# Antibody variants against a 2Fe-2S ferredoxin-type protein

The target was a 2Fe-2S ferredoxin-type domain-containing protein from Rhabditida: MWKNLLSTTPKLLRQLIQHRPYSSESAVKVTFKTRTGDIAATGQLGESLLDVVINNDLPLDGFGACEGTVACCTCHVILNPEHFNRLAEASEEEMDMLDLAPALDDYSRLGCQVVLTKADKPEITVVVPDETRDARTL

The starting antibody Fv, numbered sequentially along each of its heavy and light chains, was: VH: EVQLVQSGAEVKKPGSSVKVSCKASGGSISKLAISWVRQAPGQGLEWMGVILQLLGILNYAQKFQGRVTITADESTSTAYMELSSLRSEDTAVYYCARLHRYLSWLTSWGQGTLVTVSS VL: NFMLTQPHSVSESPGKTVTISCTRSSGSIGDRPVQWYQQRPGSAPTTVIYENNKRPSGVPDRFSGSIDSSSNSASLTISGLKTEDEADYYCQSSDSDRDGVVFGGGTKLTVL

Structure prediction before any mutation:
Amino acid sequence: MWKNLLSTTPKLLRQLIQHRPYSSESAVKVTFKTRTGDIAATGQLGESLLDVVINNDLPLDGFGACEGTVACCTCHVILNPEHFNRLAEASEEEMDMLDLAPALDDYSRLGCQVVLTKADKPEITVVVPDETRDARTL
Amino acid sequence: EVQLVQSGAEVKKPGSSVKVSCKASGGSISKLAISWVRQAPGQGLEWMGVILQLLGILNYAQKFQGRVTITADESTSTAYMELSSLRSEDTAVYYCARLHRYLSWLTSWGQGTLVTVSS
Amino acid sequence: NFMLTQPHSVSESPGKTVTISCTRSSGSIGDRPVQWYQQRPGSAPTTVIYENNKRPSGVPDRFSGSIDSSSNSASLTISGLKTEDEADYYCQSSDSDRDGVVFGGGTKLTVL
Repeated sequence: MWKNLLSTTPKLLRQLIQHRPYSSESAVKVTFKTRTGDIAATGQLGESLLDVVINNDLPLDGFGACEGTVACCTCHVILNPEHFNRLAEASEEEMDMLDLAPALDDYSRLGCQVVLTKADKPEITVVVPDETRDARTL
Repeated sequence: EVQLVQSGAEVKKPGSSVKVSCKASGGSISKLAISWVRQAPGQGLEWMGVILQLLGILNYAQKFQGRVTITADESTSTAYMELSSLRSEDTAVYYCARLHRYLSWLTSWGQGTLVTVSS
Repeated sequence: NFMLTQPHSVSESPGKTVTISCTRSSGSIGDRPVQWYQQRPGSAPTTVIYENNKRPSGVPDRFSGSIDSSSNSASLTISGLKTEDEADYYCQSSDSDRDGVVFGGGTKLTVL
């Protein structure tokens, strides 16, 4: 069942329902580990981690400032090695933005480039570093 | 594609200092990790240090710690490497290169600057 | 800190295949990506292999790279040798902080 408990606001509900297939078969539990605690949400196959943050209105201030255009590093996440190793390699554009990440790690990716797949079921955990910056403003 | 152009060859006396410049085009110098590498005649490549001004990253190879100073000037889009207390064994070609931090891959090498230290 | 050890020189005839080794002294060769640079006399180095086994655009496919965890080494293989391949070749990796660069000692390839 889609997250019927998220919101009854017309705008948010229209966004969630209108364009998202939802079923338990397509659901992935995503936990964002932050300095202040864990934030859990449900994502769907084909959504990026940025999509999960936006679609669930998660309290991650400043996350994804370039709206997935790979022009900033504010959606920087650190993955566990198993998750990292199953992803397609980062593009040169993504690597250039990651070079500006203050907490760059061997398993760093931009969350807008991390798309949920069947291999991520039933759940994944990703780390959100404390210090992210919008490269467009630096 | 970033391009790096270095200052011209220099001849120096022992005990003096040299400051080599590396001007970047195609990007902001403060957002580029610029590494310095030297090569003595007939010898291998030797890493000296790196600067990424935006993030306050400044690291020197242990061999050069205390003699090398690496800086960057955003207004001129230029990085600098200064080596002090020069000796004859500091005679080398000095290169700047862009360091892609994600892979630790050196690209966009400058043309090199020959520094000759003659006694 | 670790060292990367390469043979001082190798030689082989045109049309043949040569392999240049790069052995890591401590830690695992697989811990960080390995690059290979070609340097001709009087020129800056250029990349022939990055991220262990990838070729930049313009590098012929007769250049290949590999990692061998059992010998803790990386290798550059050049097949179909040409006289223009005569150059110095350097492997390169990084320390644990990724901002420190470690070069191998270099290998002079002679094509006879």

All structures and binding effects described here were computed, not measured in experiments.

## Variant 1

With arginine in place of heavy Leu103, the antibody was predicted to bind more tightly. This CDR-H3 residue gave up packing against target Met95 for a hydrogen bond to the backbone of target Asp106. A long, positive side chain probably suited that acidic neighborhood, and the variant became the parent sequence.

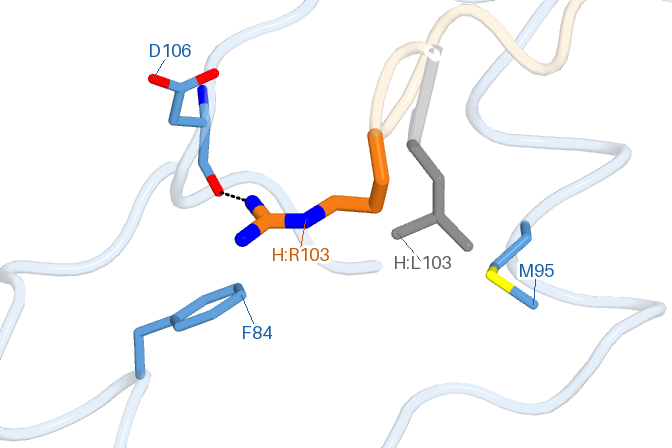
Arginine (orange) in place of heavy Leu103 (gray), with target Phe84, Met95 and Asp106 (blue). These views use one predicted model apiece and draw its polar contacts as dashes; a bond that most other predictions lack is treated as absent in the text.

## Variant 2

This variant combined tyrosine in place of heavy Leu54, glycine in place of heavy Leu99, arginine in place of heavy His100 and lysine in place of light Arg98. It was predicted to bind more tightly, and all four mutations were kept.

Where heavy His100 had hydrogen-bonded to target Asp99, arginine formed salt bridges with target Asp96 and Asp99 and lay against Met95. Heavy Tyr54 reached beyond target Leu100 to Arg133, Ala135 and Leu138. Heavy position 99 still only grazed the target, while light position 98 lost its contacts, including a salt bridge to target Asp106. The new charge pairing plausibly helped, but no mutation could be credited individually.

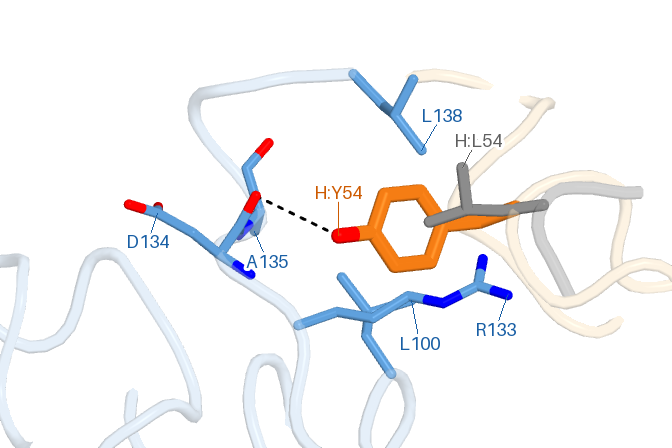
Tyrosine in place of heavy Leu54, with target Leu100, Arg133, Ala135 and Leu138.

## Variant 3

Restoring arginine in place of light Lys98 left predicted binding about the same. Neither residue held a lasting target contact from this CDR-L3 position, and the parent sequence kept lysine.

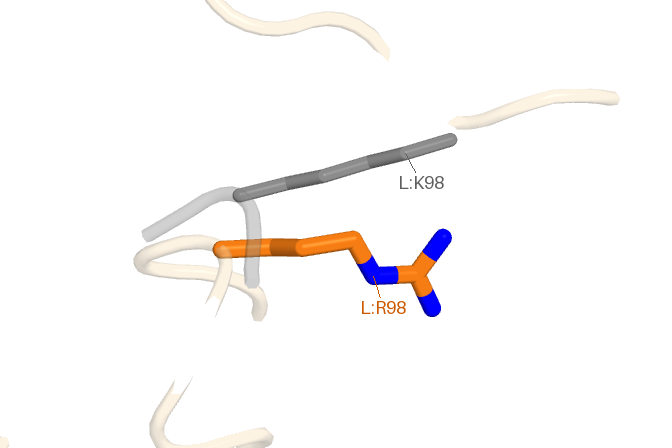
Arginine in place of light Lys98, with no target residue near enough to show.

## Variant 4

Tryptophan in place of heavy Tyr54 made little difference to predicted binding and was not kept. The larger CDR-H2 ring still met target Leu100 but lost Arg133, Ala135 and Leu138, suggesting that those contacts contributed little.

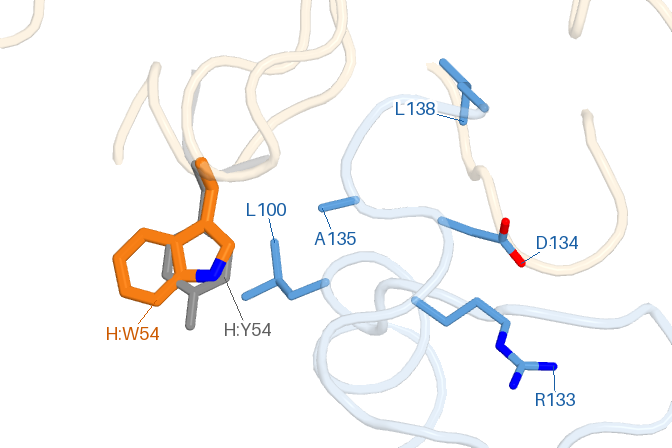
Tryptophan in place of heavy Tyr54, with target Leu100, Arg133, Ala135 and Leu138.

## Variant 5

A variant with arginine in place of heavy Trp105 was predicted to bind more tightly and became the parent sequence. The tryptophan had made no stable contact, and arginine only brushed target Met95. Elsewhere, heavy Arg101 gained a hydrogen bond to the backbone of target Pro102, heavy Arg103 settled against target Asp106, and light Tyr50 against target Glu89. The benefit may have come from these adjustments or from added positive charge near an acidic surface.

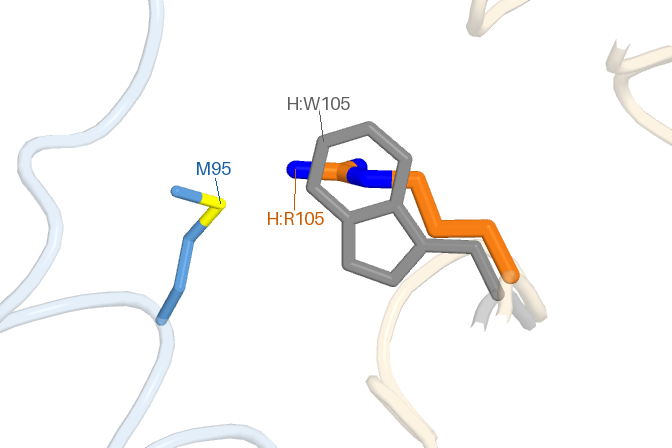
Arginine in place of heavy Trp105, with target Met95.

## Variant 6

With leucine back in place of heavy Tyr54, the antibody was predicted to bind about as tightly as before, so tyrosine stayed. Leucine retained target Leu100 and Leu138 but let go of Arg133 and Ala135. Again, tyrosine's wider reach seemed dispensable.

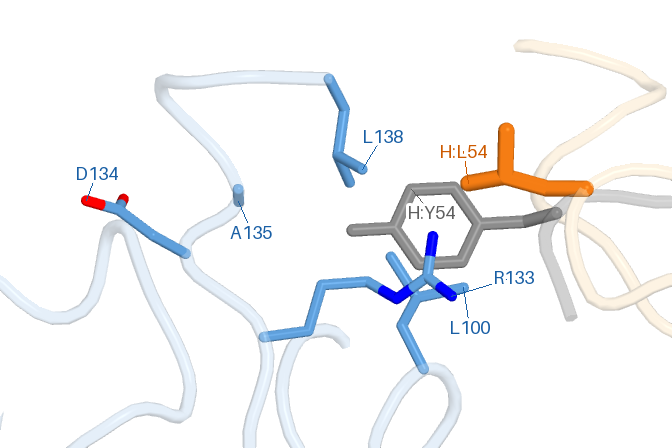
Leucine in place of heavy Tyr54, with target Leu100, Arg133, Ala135 and Leu138.

## Variant 7

Prolines in place of heavy Gly99 and Tyr102 came with phenylalanine in place of light Tyr50 and glycine in place of light Lys54. The variant was predicted to bind far more weakly and was dropped.

It could not be placed reliably on the target, so its contacts were unknown. In the parent sequence, heavy Tyr102 had nestled among target Phe84, Met95, Leu98, Leu104 and Ser108, its backbone hydrogen-bonded to Asp99. Proline lacks both an aromatic ring and a backbone amide hydrogen, and phenylalanine could not repeat light Tyr50's hydrogen bond to target Glu89. Either loss, or a distorted CDR-H3, might have contributed.

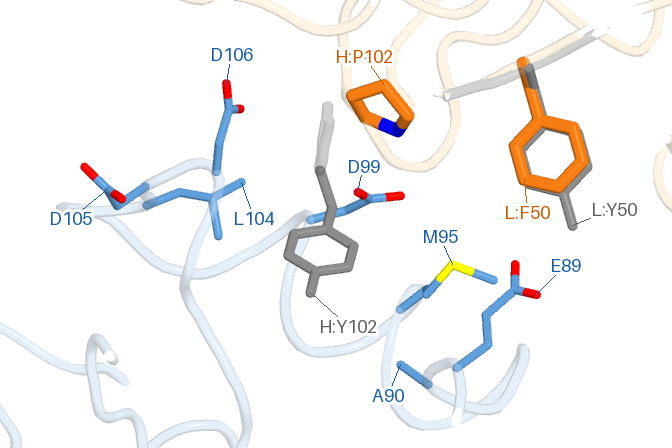
Proline in place of heavy Tyr102 and phenylalanine in place of light Tyr50, overlaid on the parent's pose, with target Glu89, Met95, Asp99 and Leu104.

## Variant 8

Phenylalanine in place of heavy Tyr102 left predicted binding essentially unchanged and was not adopted. The ring kept the same packing partners while losing the hydrogen bond to the backbone of target Ser108, which suggested that tyrosine's hydroxyl was expendable.

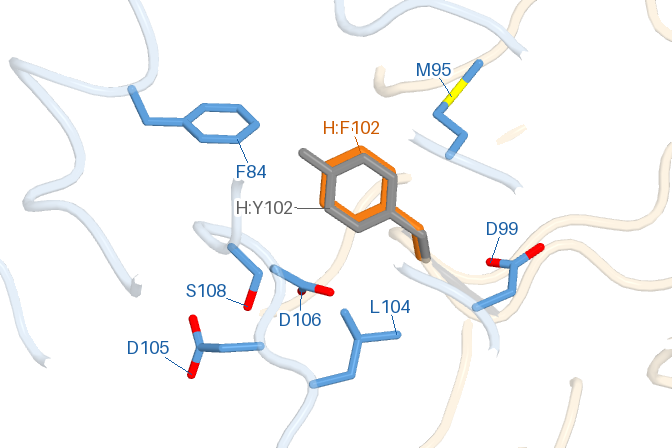
Phenylalanine in place of heavy Tyr102, with target Phe84, Met95, Leu104 and Ser108.

## Variant 9

Leucines in place of heavy Tyr54 and Gly99 were combined with phenylalanine in place of heavy Leu106. The result was predicted to bind more tightly and became the parent sequence.

Heavy Leu54 kept only target Leu100, and neither heavy Leu99 nor Phe106 consistently touched the target, although heavy Arg100 gained a hydrogen bond to the backbone of target Met95. The contacts thus explained little. Since the position 54 mutation had been neutral alone, one or both of the others may have helped by supporting the shape of CDR-H3.

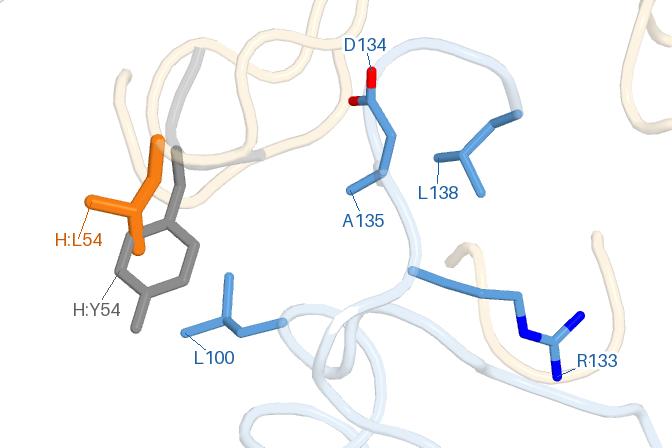
Leucine in place of heavy Tyr54, with target Leu100, Arg133, Ala135 and Leu138.

## Variant 10

Predicted binding held level with valine in place of heavy Asn59. Unlike asparagine, this CDR-H2 valine rested against target Thr137, and other heavy residues gained contacts with target Thr137 and Leu138. Extra packing on the target's C-terminal end apparently offered little, and asparagine stayed.

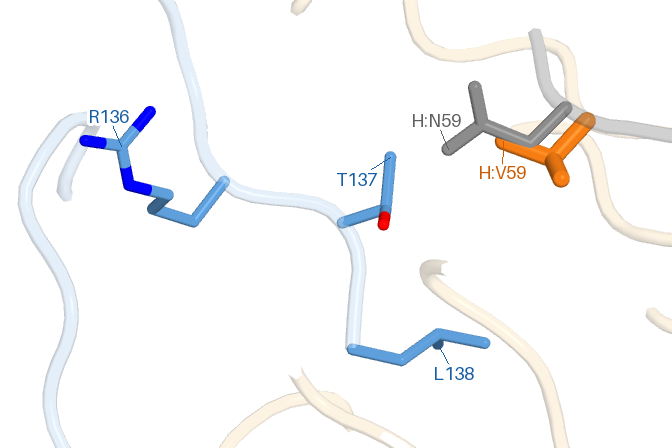
Valine in place of heavy Asn59, with target Arg136, Thr137 and Leu138.

## Variant 11

With lysine in place of heavy Tyr102, the antibody was predicted to bind far more weakly. Lysine still lay along target Met95, Leu98 and Leu104 but no longer reached Phe84, and neighboring heavy Arg100 and Arg103 lost hydrogen bonds to the target backbone. A flexible, charged chain was probably a poor substitute for a ring in this largely hydrophobic patch. Tyrosine was retained.

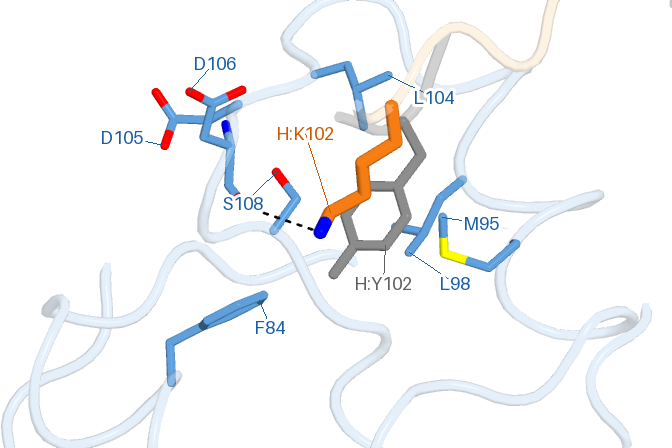
Lysine in place of heavy Tyr102, with target Phe84, Met95, Leu98 and Leu104.

## Variant 12

Aspartate in place of light Glu51 had no clear effect on predicted binding and was set aside. Shortening this CDR-L2 side chain still left a negative charge near target Glu89, so any repulsion presumably persisted.

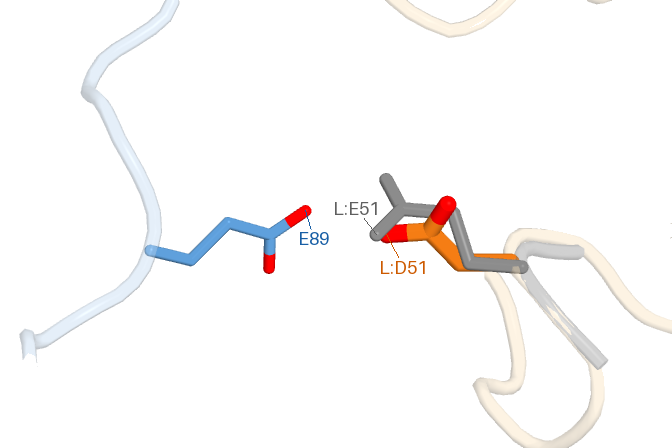
Aspartate in place of light Glu51, with target Glu89.

## Variant 13

A variant carrying arginine in place of light Tyr50 was predicted to bind much like the parent sequence, which was retained. This framework position traded packing and a hydrogen bond with target Glu89 for a salt bridge to the same residue, apparently an even exchange.

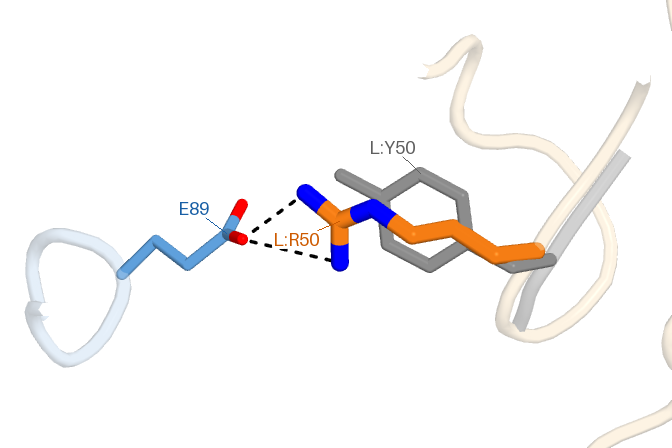
Arginine in place of light Tyr50, with target Glu89.

## Variant 14

Isoleucine in place of heavy Leu54 left predicted binding about where it was, and leucine stayed. Isoleucine only skimmed target Leu100, where leucine had packed, another sign that this position tolerated varied hydrophobic shapes.

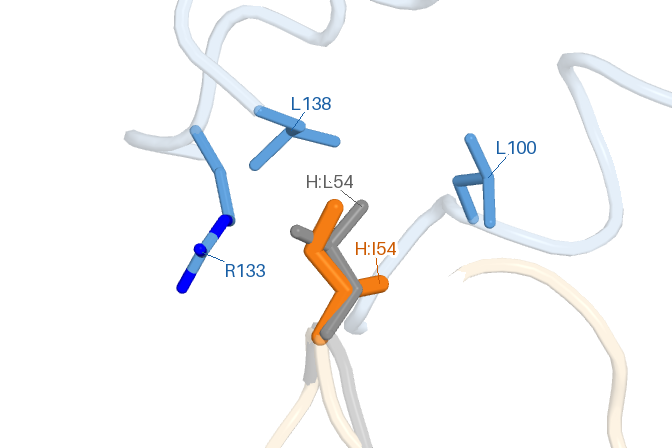
Isoleucine in place of heavy Leu54, with target Leu100, Arg133 and Leu138.

## Variant 15

The light chain's CDR-L3 received tyrosine in place of Ser94, glutamate in place of Asp95, arginine in place of Lys98 and tyrosine in place of Asp99. This variant was predicted to bind more weakly and was discarded.

None of the replaced residues had steadily engaged the target. Light Tyr94 now packed against and hydrogen-bonded to target Asp106, and light Tyr99 grazed target Pro102, while the other two stayed clear. However, light Arg32 and Pro33 lost their packing against target Asp106. The new contacts may have displaced better ones, though no single mutation could be blamed.

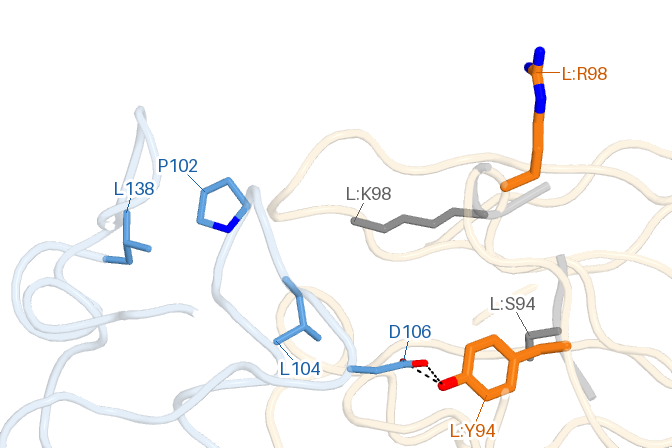
Arginine in place of light Lys98 and tyrosine in place of light Ser94, with target Pro102, Leu104 and Asp106.

## Variant 16

Arginine in place of heavy Tyr102 gave a variant predicted to bind more weakly, and it was not kept. Arginine preserved contact with target Phe84, Met95 and Leu104, but lost Leu98 and the hydrogen bond from its own backbone to Asp99. It also brought positive charge close to target Arg109. Like lysine, it seemed less suited to this site than a neutral ring.

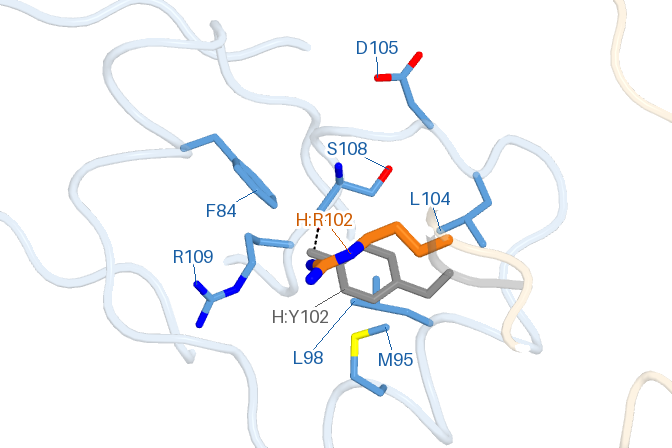
Arginine in place of heavy Tyr102, with target Phe84, Met95, Leu98 and Arg109.

## Variant 17

The heavy chain received tryptophan in place of Leu55, asparagine in place of Arg100 and serine in place of Tyr102. The antibody was predicted to bind far more weakly, and the parent sequence stood.

Its position on the target shifted. Heavy Asn100 lacked arginine's salt bridges to target Glu92, Asp96 and Asp99, and the small heavy Ser102 lost target Phe84, Leu104 and Ser108. Heavy Trp55 exchanged packing against target Leu100 for a hydrogen bond to its backbone and contact with target Ala101 and Pro102. Losing charge pairing and aromatic packing together probably outweighed any gain.

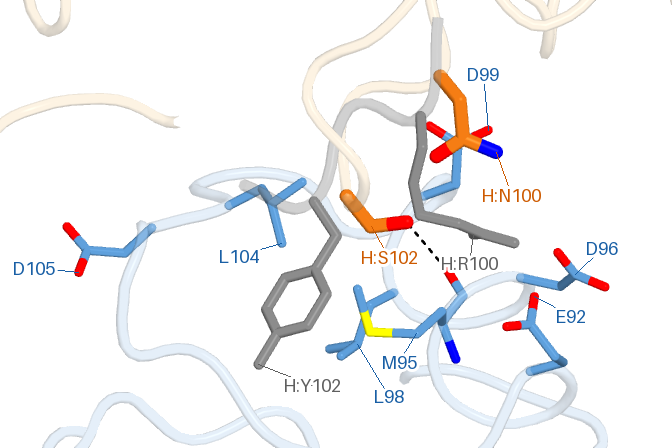
Serine in place of heavy Tyr102 and asparagine in place of heavy Arg100, with target Glu92, Met95, Asp96 and Asp99.

## What the predictions favored

Variant 9 was the best overall and was predicted to bind far more tightly than the starting antibody. It differed from the start by heavy Arg100, Arg103, Arg105 and Phe106, and light Lys98.

Its sequence was: VH: EVQLVQSGAEVKKPGSSVKVSCKASGGSISKLAISWVRQAPGQGLEWMGVILQLLGILNYAQKFQGRVTITADESTSTAYMELSSLRSEDTAVYYCARLRRYRSRFTSWGQGTLVTVSS VL: NFMLTQPHSVSESPGKTVTISCTRSSGSIGDRPVQWYQQRPGSAPTTVIYENNKRPSGVPDRFSGSIDSSSNSASLTISGLKTEDEADYYCQSSDSDKDGVVFGGGTKLTVL

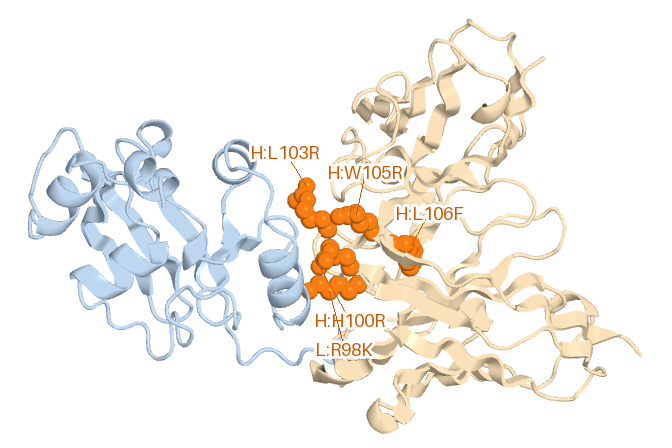
The final complex, with the target pale blue, the antibody pale orange and side chains that differ from the start as orange spheres.

The predictions favored a positively charged CDR-H3 surrounding an aromatic anchor. Heavy position 102 suited tyrosine or phenylalanine, set against target Phe84, Met95, Leu98 and Leu104. Heavy Arg98 and Arg100 paired with target Asp96 and Asp99, with Arg100 also reaching target Glu92, while heavy Arg101 and Arg103 hydrogen-bonded to the target backbone. Arginine was also favored over tryptophan at heavy position 105, despite scant direct contact.

The edges were more permissive. Heavy position 54 accepted several hydrophobic or aromatic residues beside target Leu100, and light position 50 accepted tyrosine or arginine beside target Glu89. Extra contacts with the target's C-terminal end brought no clear benefit.

The predictions argued against positive charge at heavy position 102, despite the acidic surface around it. They also disfavored combinations that removed that ring or disturbed the packing of light Arg32 and Pro33 against target Asp106.